A nanobody against a CdiA tRNA nuclease domain

Our starting design was a nanobody of 118 residues, modelled lying across the strands of its target, a tRNA nuclease CdiA C-terminal domain-containing protein from Prevotella. Every structure and effect described here is a computed prediction, untested by experiment.

The target sequence: MYLDSEKSDKFKASTPDGKIEKFAMDVKTIGKTGKYIIKSTLEKASRQGARTVVLMQGTKKMTRQYVERQISLFQQKSPKRARDKMEYVIVVGASGNVHRHKLK

The starting nanobody: QVQLQESGGGLVQAGGSLRLSCAASAALSGLLVMGWYRQAPGKERAAAAAATSNGTGDAADSVKGRFTISRDNAKNTVYLQMNSLKPEDTAVYYCAAGINPFQFARYWGQGTQVTVSS

Computed backbone of the complex, before any changes:
């Protein structure tokens, strides 16, 4: 299970860089886990032009360790075009808590 | 401050359909992500579907092909069309929204009960 963080719930919407206006982003709901589920999700999102992917936790099997392993696989084994474009993977847990994974 | 109000829940026979609505207060313009969570009896809350302001939506594998999320930005309203309902879809359905992806699910509705009888 992806554990909730109280500080994630209180993160300010407008980042220190200013307003978050329009992101090239995609949203995916992850309802099962597998060897490459999130890695392939990130690759597909990148082909569609996304620089940020929001992953909604749809199963308790989507743990922090699983997500981190999948991001590592993406960074190590996915095509360079896909890796170079992706900036953030944002995980939204079942309680609504948010964890950011900065890739660049 | 944004308030979310769900409606459209109720009792339905298996195989039936329901359309859930989530109306946001007038201050909801510019929400980048809106979605639906559900919590079945004895289970943890889980994401069912979400959509971006850019128009793409996604539903969890367990409901893919049966549930469709849509938005009416002029009315600040998100819909969840639920078709071919099954008893395992019985749950409280919650609307959630965020102004940006870093604080997704900052706003929550009170929930609406969906009960699917066999």
């Amino acid at each position: 299970m992806y554990l909730d963080s109280e500080k994630s719930d209180k993160f300010k919407a407008s980042t220190p860089d200013g307003k978050i206006e329009k992101f090239a982003m995609d949203v995916k709901t992850i309802g099962k886990t597998g060897k490459y589920i999130i890695k392939s999700t990130l690759e597909k999102a990148s082909r569609q032009g996304a620089r940020t992917v929001v992953l909604m936790q749809g199963t308790k099997k989507m743990t922090r360790q699983y997500v981190e392993r999948q991001i590592s696989l993406f960074q190590q084994k996915s095509p360079k075009r896909a890796r170079d474009k992706m900036e953030y993977v944002i995980v939204v847990g079942a309680s609504g808590n948010v964890h950011r994974h900065k890739l660049k | 401050q944004v308030q979310l109000q769900e409606s459209g829940g109720g009792l339905v026979q298996a195989g039936g359909s329901l359309r859930l609505s989530c109306a946001a207060s007038a201050a909801l313009s510019g929400l980048l992500v809106m979605g639906w969570y559900r919590q079945a009896p004895g289970k943890e809350r889980a994401a069912a579907a979400a959509a971006t302001s850019n128009g793409t939506g996604d539903a969890a594998d367990s409901v893919k092909g049966r549930f469709t999320i849509s938005r009416d930005n002029a009315k600040n309203t998100v819909y969840l069309q639920m078709n071919s309902l099954k008893p395992e879809d019985t749950a409280v359905y919650y609307c959630a929204a965020g102004i940006n992806p870093f604080q997704f699910a900052r706003y929550w509705g009170q929930g609406t009960q969906v009960t699917v009888s066999s």

Numbering runs sequentially along each chain, not by an antibody scheme. The binder's framework took part directly: Tyr37 and Ala47 rested on target Met56, and both hydrogen-bonded to the target's backbone. CDR1 met target Met25, CDR2 ran along Val27 to Thr29, and CDR3 reached Ile90 and Val92. This design was the current lead as we began.

The first candidate carried F102V in CDR3, where Phe102 touched target Thr15, Phe23, Tyr88, Ile90 and Arg100. This binder was predicted to hold the target much as the current lead did. The pose shifted, and valine only grazed target Val98, so the ring's contacts were apparently dispensable in this design.

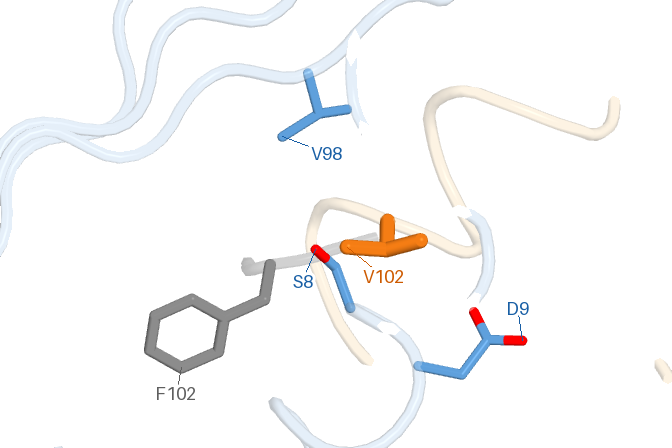
F102V near target Ser8, Asp9 and Val98, with the old binder laid onto the new pose, the old side chain gray, the new one orange and target residues blue. These views use one predicted model apiece and draw its polar contacts as dashes; a bond that most other predictions lack is treated as absent in the text.

Next came A105L, at a CDR3 alanine that lay against target Gly96. Introducing it left predicted affinity essentially unchanged. Leucine reached target Val92 while binder Pro101 lost target Met25, perhaps an even trade.

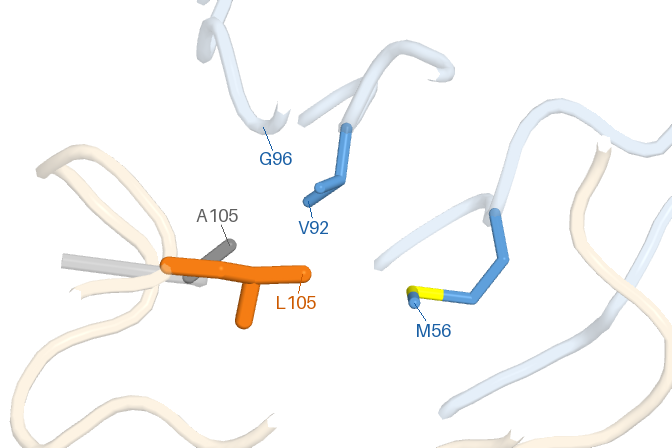
A105L with target Met56, Val92 and Gly96.

In CDR1, L32D replaced a leucine resting on target Met25. With it in place, modelled binding was about the same. Aspartate hardly reached the methionine, and binder Phe102 lost target Phe23, suggesting that neither contact mattered much.

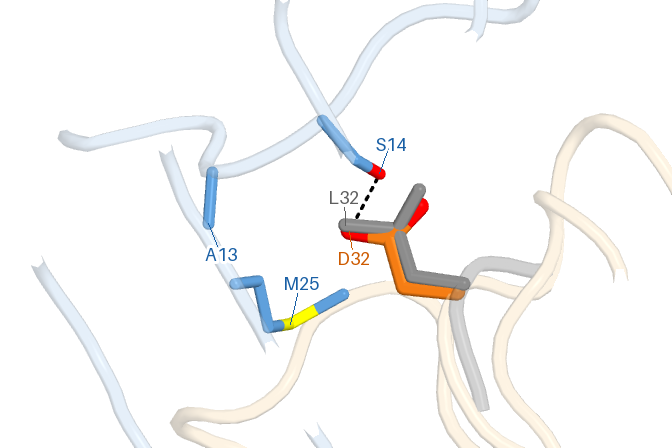
L32D with target Ala13, Ser14 and Met25.

Then N54S, at a CDR2 position with no lasting contact, was paired with F102G, which removed that CDR3 ring altogether. When both went in, what we saw was steady predicted binding. Serine stayed free and glycine brushed target Val98. In a shifted pose, binder Ala50 and Thr52 picked up target Val27 and Asp26 respectively, which may have compensated.

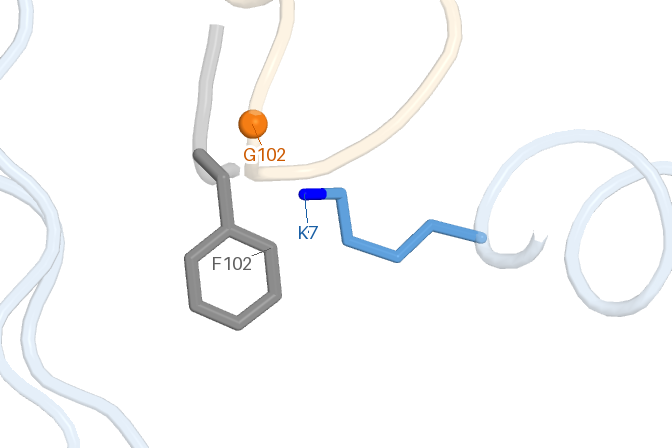
F102G with target Lys7.

T52Y and N54W put two aromatics into CDR2, where Thr52 sat on target Met25 and Val27 and Asn54 was unengaged. Once they were made, predicted recognition deteriorated. No reliable pose emerged; crowding is plausible, but neither mutation can be singled out.

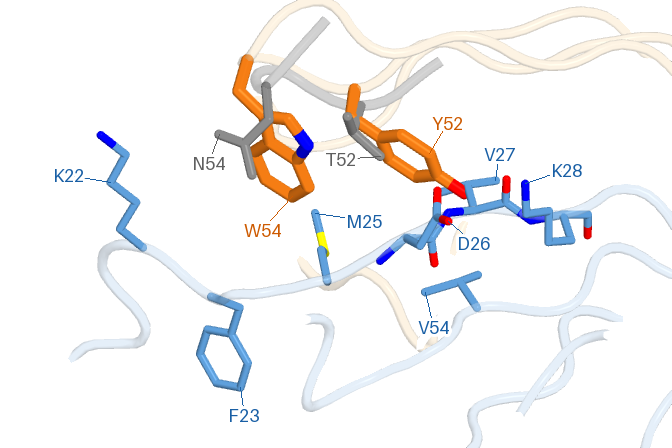
T52Y and N54W laid onto the earlier pose, near target Met25, Asp26 and Val27.

R106L changed a CDR3 arginine that had no stable partner on the target. The binder bearing it was predicted to engage more tightly, and became the current lead. Leucine settled on target Val92 and Gly96, a nonpolar surface that probably suited it better than a long, charged side chain. The pose moved too: binder Tyr37 gained a hydrogen bond to the backbone of target Val92, while binder Phe102 left target Ile90 and Arg100.

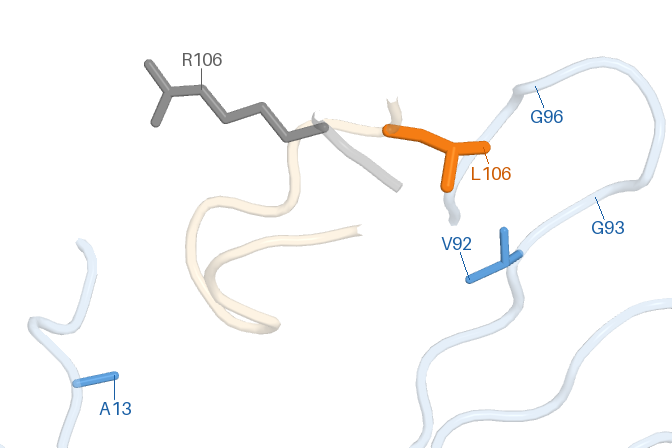
R106L with target Ala13, Val92, Gly93 and Gly96.

The next candidate combined T52R and N100L. Binder Thr52 now hydrogen-bonded to target Asp9 and touched Phe11 and Val27, while Asn100 in CDR3 met target Ala13. This binder was predicted to bind far more loosely. It could not be placed with confidence, so we can only suspect that arginine was too large for the threonine's site.

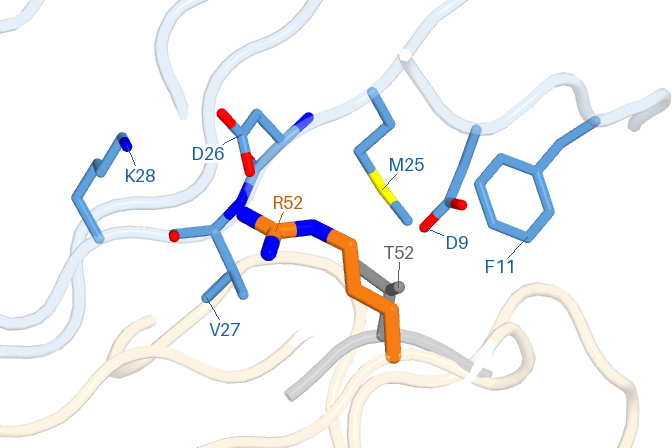
T52R laid onto the earlier pose, near target Asp9, Phe11 and Val27.

F104L altered a CDR3 phenylalanine that leaned on target Val98. Introducing it increased computed affinity, and it was carried forward. Leucine touched target Ile90 and Arg100 as well as Val98, and binder Ile99 gained target Ile90, Val92 and Val98. The smaller side chain may have let the loop lie closer to these hydrophobic strands.

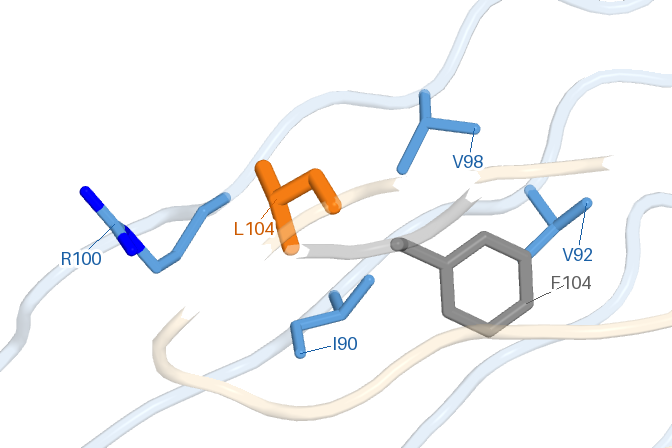
F104L with target Ile90, Val92, Val98 and Arg100.

T56S and N100Y came together, replacing a CDR2 threonine hydrogen-bonded to target Asp9 and the asparagine beside target Ala13. With both in place, predicted binding was weaker than for the current lead. Tyrosine found target Ile90, Val92 and Val98, but serine lost the hydrogen bond and binder Ile99 lost target Val98. Either loss could have contributed.

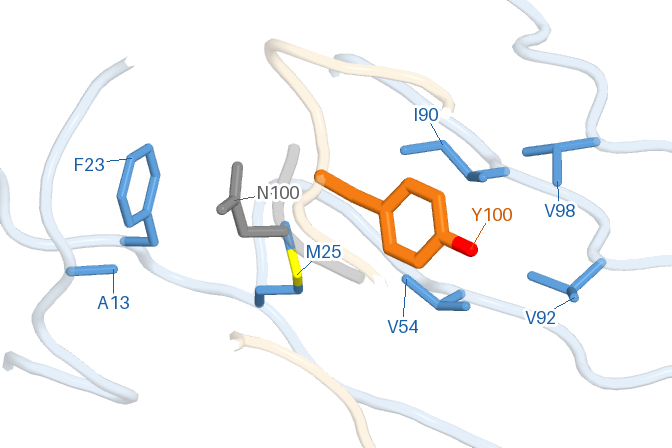
N100Y with target Ala13, Ile90, Val92 and Val98.

N54S then appeared alone. By now Asn54 touched target Phe11 and hydrogen-bonded to the backbone of Lys10. When serine went in, modelled binding held steady. It kept target Phe11 and bonded to Asp9 instead, so one polar contact seemingly stood in for another.

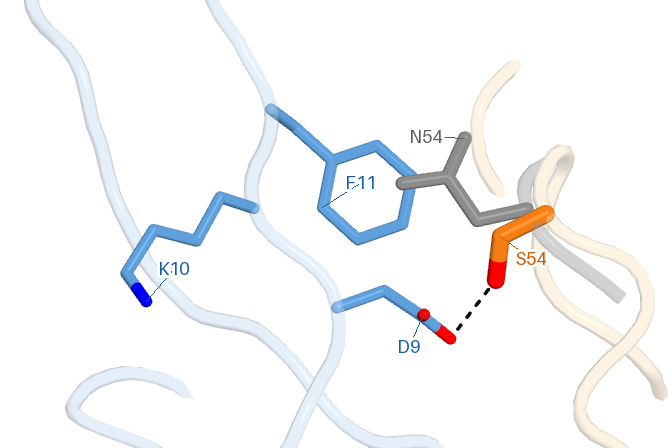
N54S with target Asp9, Lys10 and Phe11.

F102G also returned alone, with the ring now against target Thr15, Glu21 and Phe23. Once it was made, predicted recognition deteriorated. Glycine held no contact, and as the pose shifted, CDR1 lost target Phe23 and Met25. The ring's value apparently depended on the surrounding design, since its removal had been tolerated earlier.

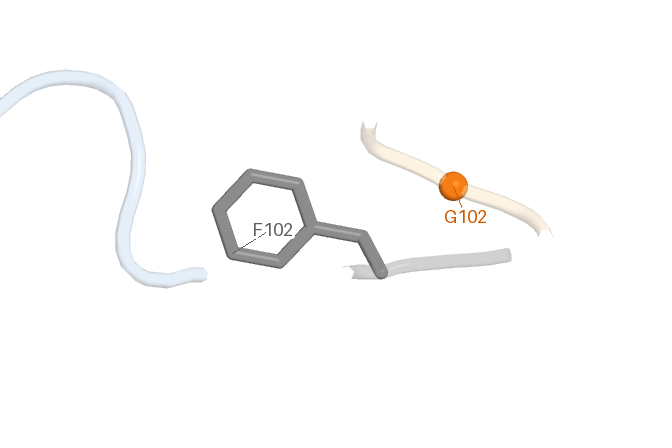
F102G, with no target residue near enough to be drawn.

N100I and P101Y changed neighbours in CDR3. Asn100 touched target Ala13, while Pro101 lay on target Phe23 and Tyr88, its backbone hydrogen-bonded to target Arg100. The binder bearing both was predicted to engage less tightly. The pose changed, isoleucine found no partner, and tyrosine merely skimmed target Glu21. Losing proline's rigidity may have contributed, though that mutation was never isolated.

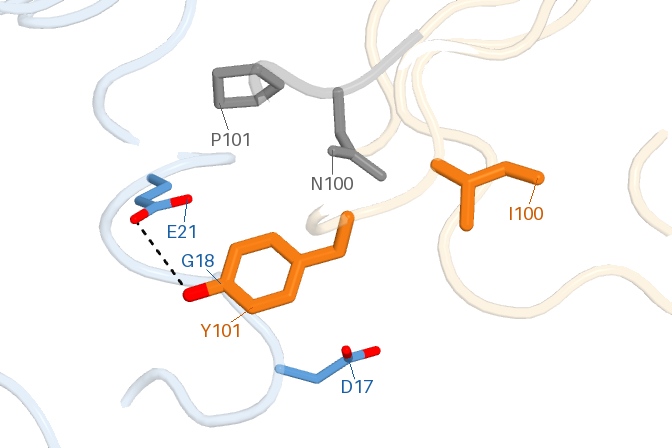
N100I and P101Y with target Asp17, Gly18 and Glu21.

G57T in CDR2 and G98L in CDR3 gave side chains to two glycines that made no lasting contact. This candidate was predicted to bind more tightly, and became the current lead. Leucine lay on target Val54 and Val98, while threonine just grazed target Val27. The pose adjusted, bringing binder Ala47 onto target Thr29 and binder Ala50 onto target Val27. Covering the two valines seems the likelier explanation, but the credit belongs to the pair.

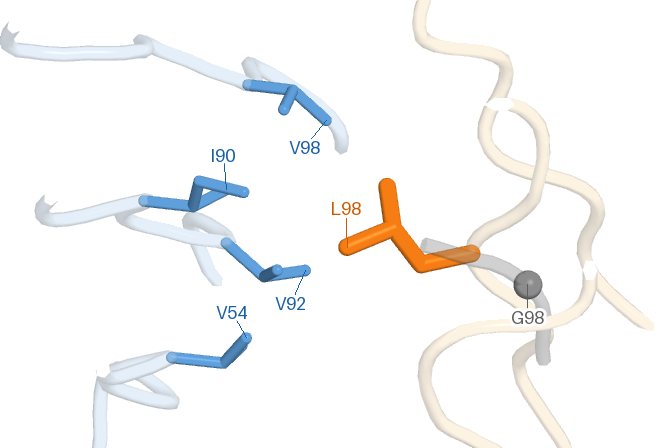
G98L with target Val54, Ile90, Val92 and Val98.

A51D and D58L followed in CDR2. Ala51 brushed target Val27, whereas Asp58 touched target Val27 and Lys28 and hydrogen-bonded to both the backbone and side chain of Thr29. Introducing the pair sharply decreased predicted affinity. Asp51 made no stable contact, Leu58 rested on target Thr29 and Gly58, and in the altered pose binder Tyr37 lost target Met56. Leucine's side chain cannot form hydrogen bonds, a likely cost, though the new charge at 51 may also have hurt.

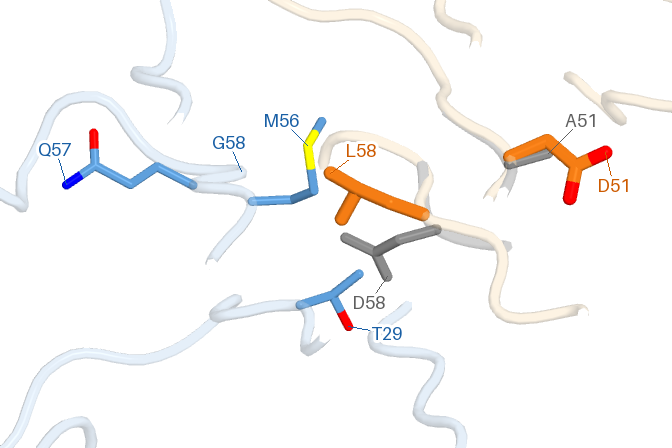
A51D and D58L with target Thr29, Met56, Gln57 and Gly58.

N100Y was then tried by itself, at an asparagine that no longer held any target contact. With it in place, computed binding was about the same as for the current lead. Tyrosine touched target Ile20 and hydrogen-bonded to target Arg100 and the backbone of Pro16. Those bonds may only have replaced bonds to water, and the mutation was not kept.

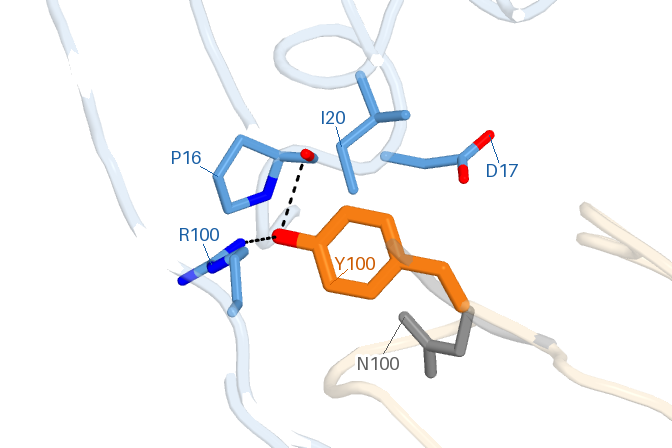
N100Y with target Pro16, Asp17, Ile20 and Arg100.

L98I exchanged the binder leucine on target Val54 and Val98 for its isomer. When it went in, what we saw was much looser predicted binding. Isoleucine touched target Val92 instead, and binder Trp108 lost target Ala94. Branching nearer the backbone probably kept it from fitting where leucine had.

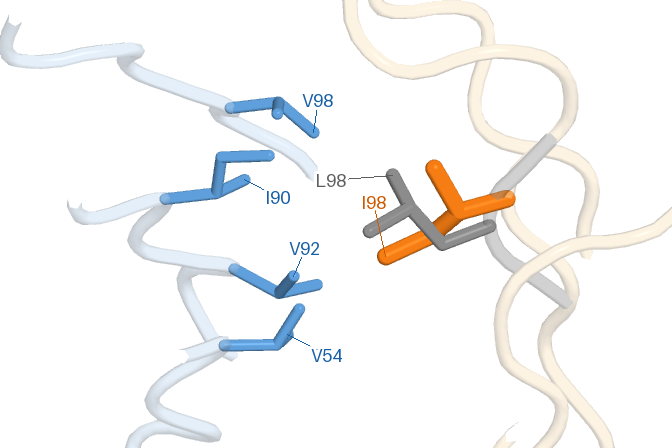
L98I with target Val54, Ile90, Val92 and Val98.

L98P changed that same leucine, alongside L104I at the one touching target Ile90 and Arg100. Once both were made, predicted recognition deteriorated greatly. The pose shifted, proline met target Val92, and isoleucine scarcely reached target Val98. Both leucines' contacts were gone, and proline may also have distorted the backbone.

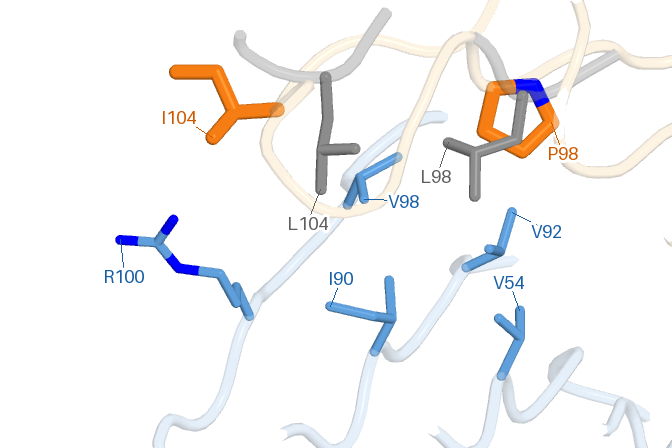
L98P and L104I with target Val54, Ile90, Val92, Val98 and Arg100.

V33I added one carbon to a CDR1 valine nestled among target Val27, Val54 and Met56. The binder bearing it was modelled as engaging less tightly. Isoleucine kept those partners, but binder Tyr37, Ala50 and Thr52 each lost contact with a target neighbour, as though the extra bulk propped the surfaces apart.

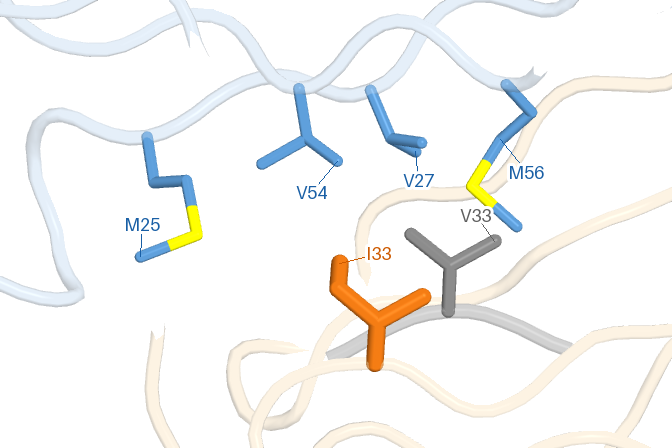
V33I with target Met25, Val27, Val54 and Met56.

T52Q lengthened the CDR2 residue lying along target Met25, Asp26 and Val27. This binder was predicted to bind far more loosely. Glutamine hydrogen-bonded to the backbone of target Met25 and Val27, but the pose moved and binder Asp58 lost a hydrogen bond to target Thr29. A site with little spare room would explain this, and would fit the tyrosine and arginine candidates too.

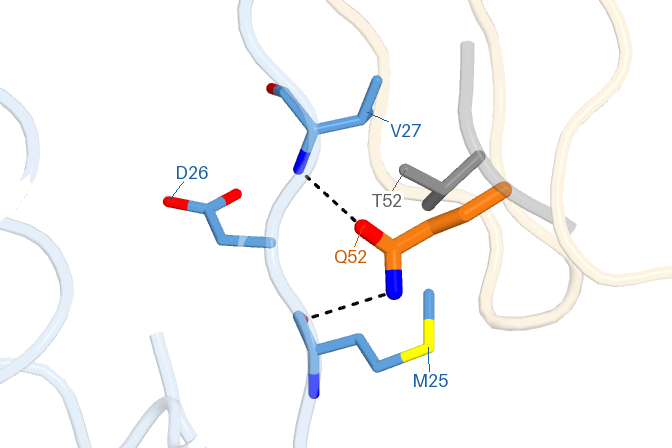
T52Q with target Met25, Asp26 and Val27.

The best design overall therefore carried G57T, G98L, F104L and R106L. It was predicted to bind far better than the starting nanobody, through a confidently modelled interface.

Its sequence: QVQLQESGGGLVQAGGSLRLSCAASAALSGLLVMGWYRQAPGKERAAAAAATSNGTTDAADSVKGRFTISRDNAKNTVYLQMNSLKPEDTAVYYCAALINPFQLALYWGQGTQVTVSS

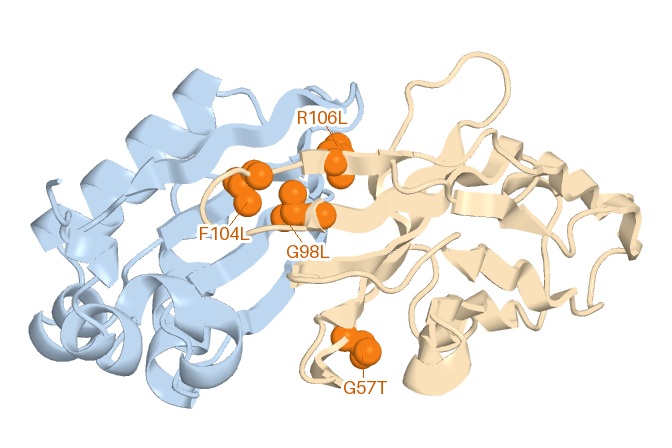
The final complex, with the target pale blue, the binder pale orange and the side chains changed from the start as orange spheres.

So what did this target want? The predictions favored leucines at binder positions 98, 104 and 106, covering the hydrophobic patch of target Val54, Ile90, Val92 and Val98. Shape mattered, since even isoleucine could not substitute at 98. They favored compact residues along target Met25 to Val27, namely valine at binder position 33 and threonine at 52, and probably a hydrogen-bonding aspartate at 58 facing target Thr29. Framework Tyr37 and Ala47 sat on target Met56 in both the first and final designs, though neither was varied.

The predictions argued against added bulk at binder positions 33 and 52, and against expecting new hydrogen bonds to help by themselves, as those at 52 and 100 did not. Above all, they favored well-fitted aliphatic side chains on the target's hydrophobic strands, with CDR2 left close enough to keep its hold on target Thr29.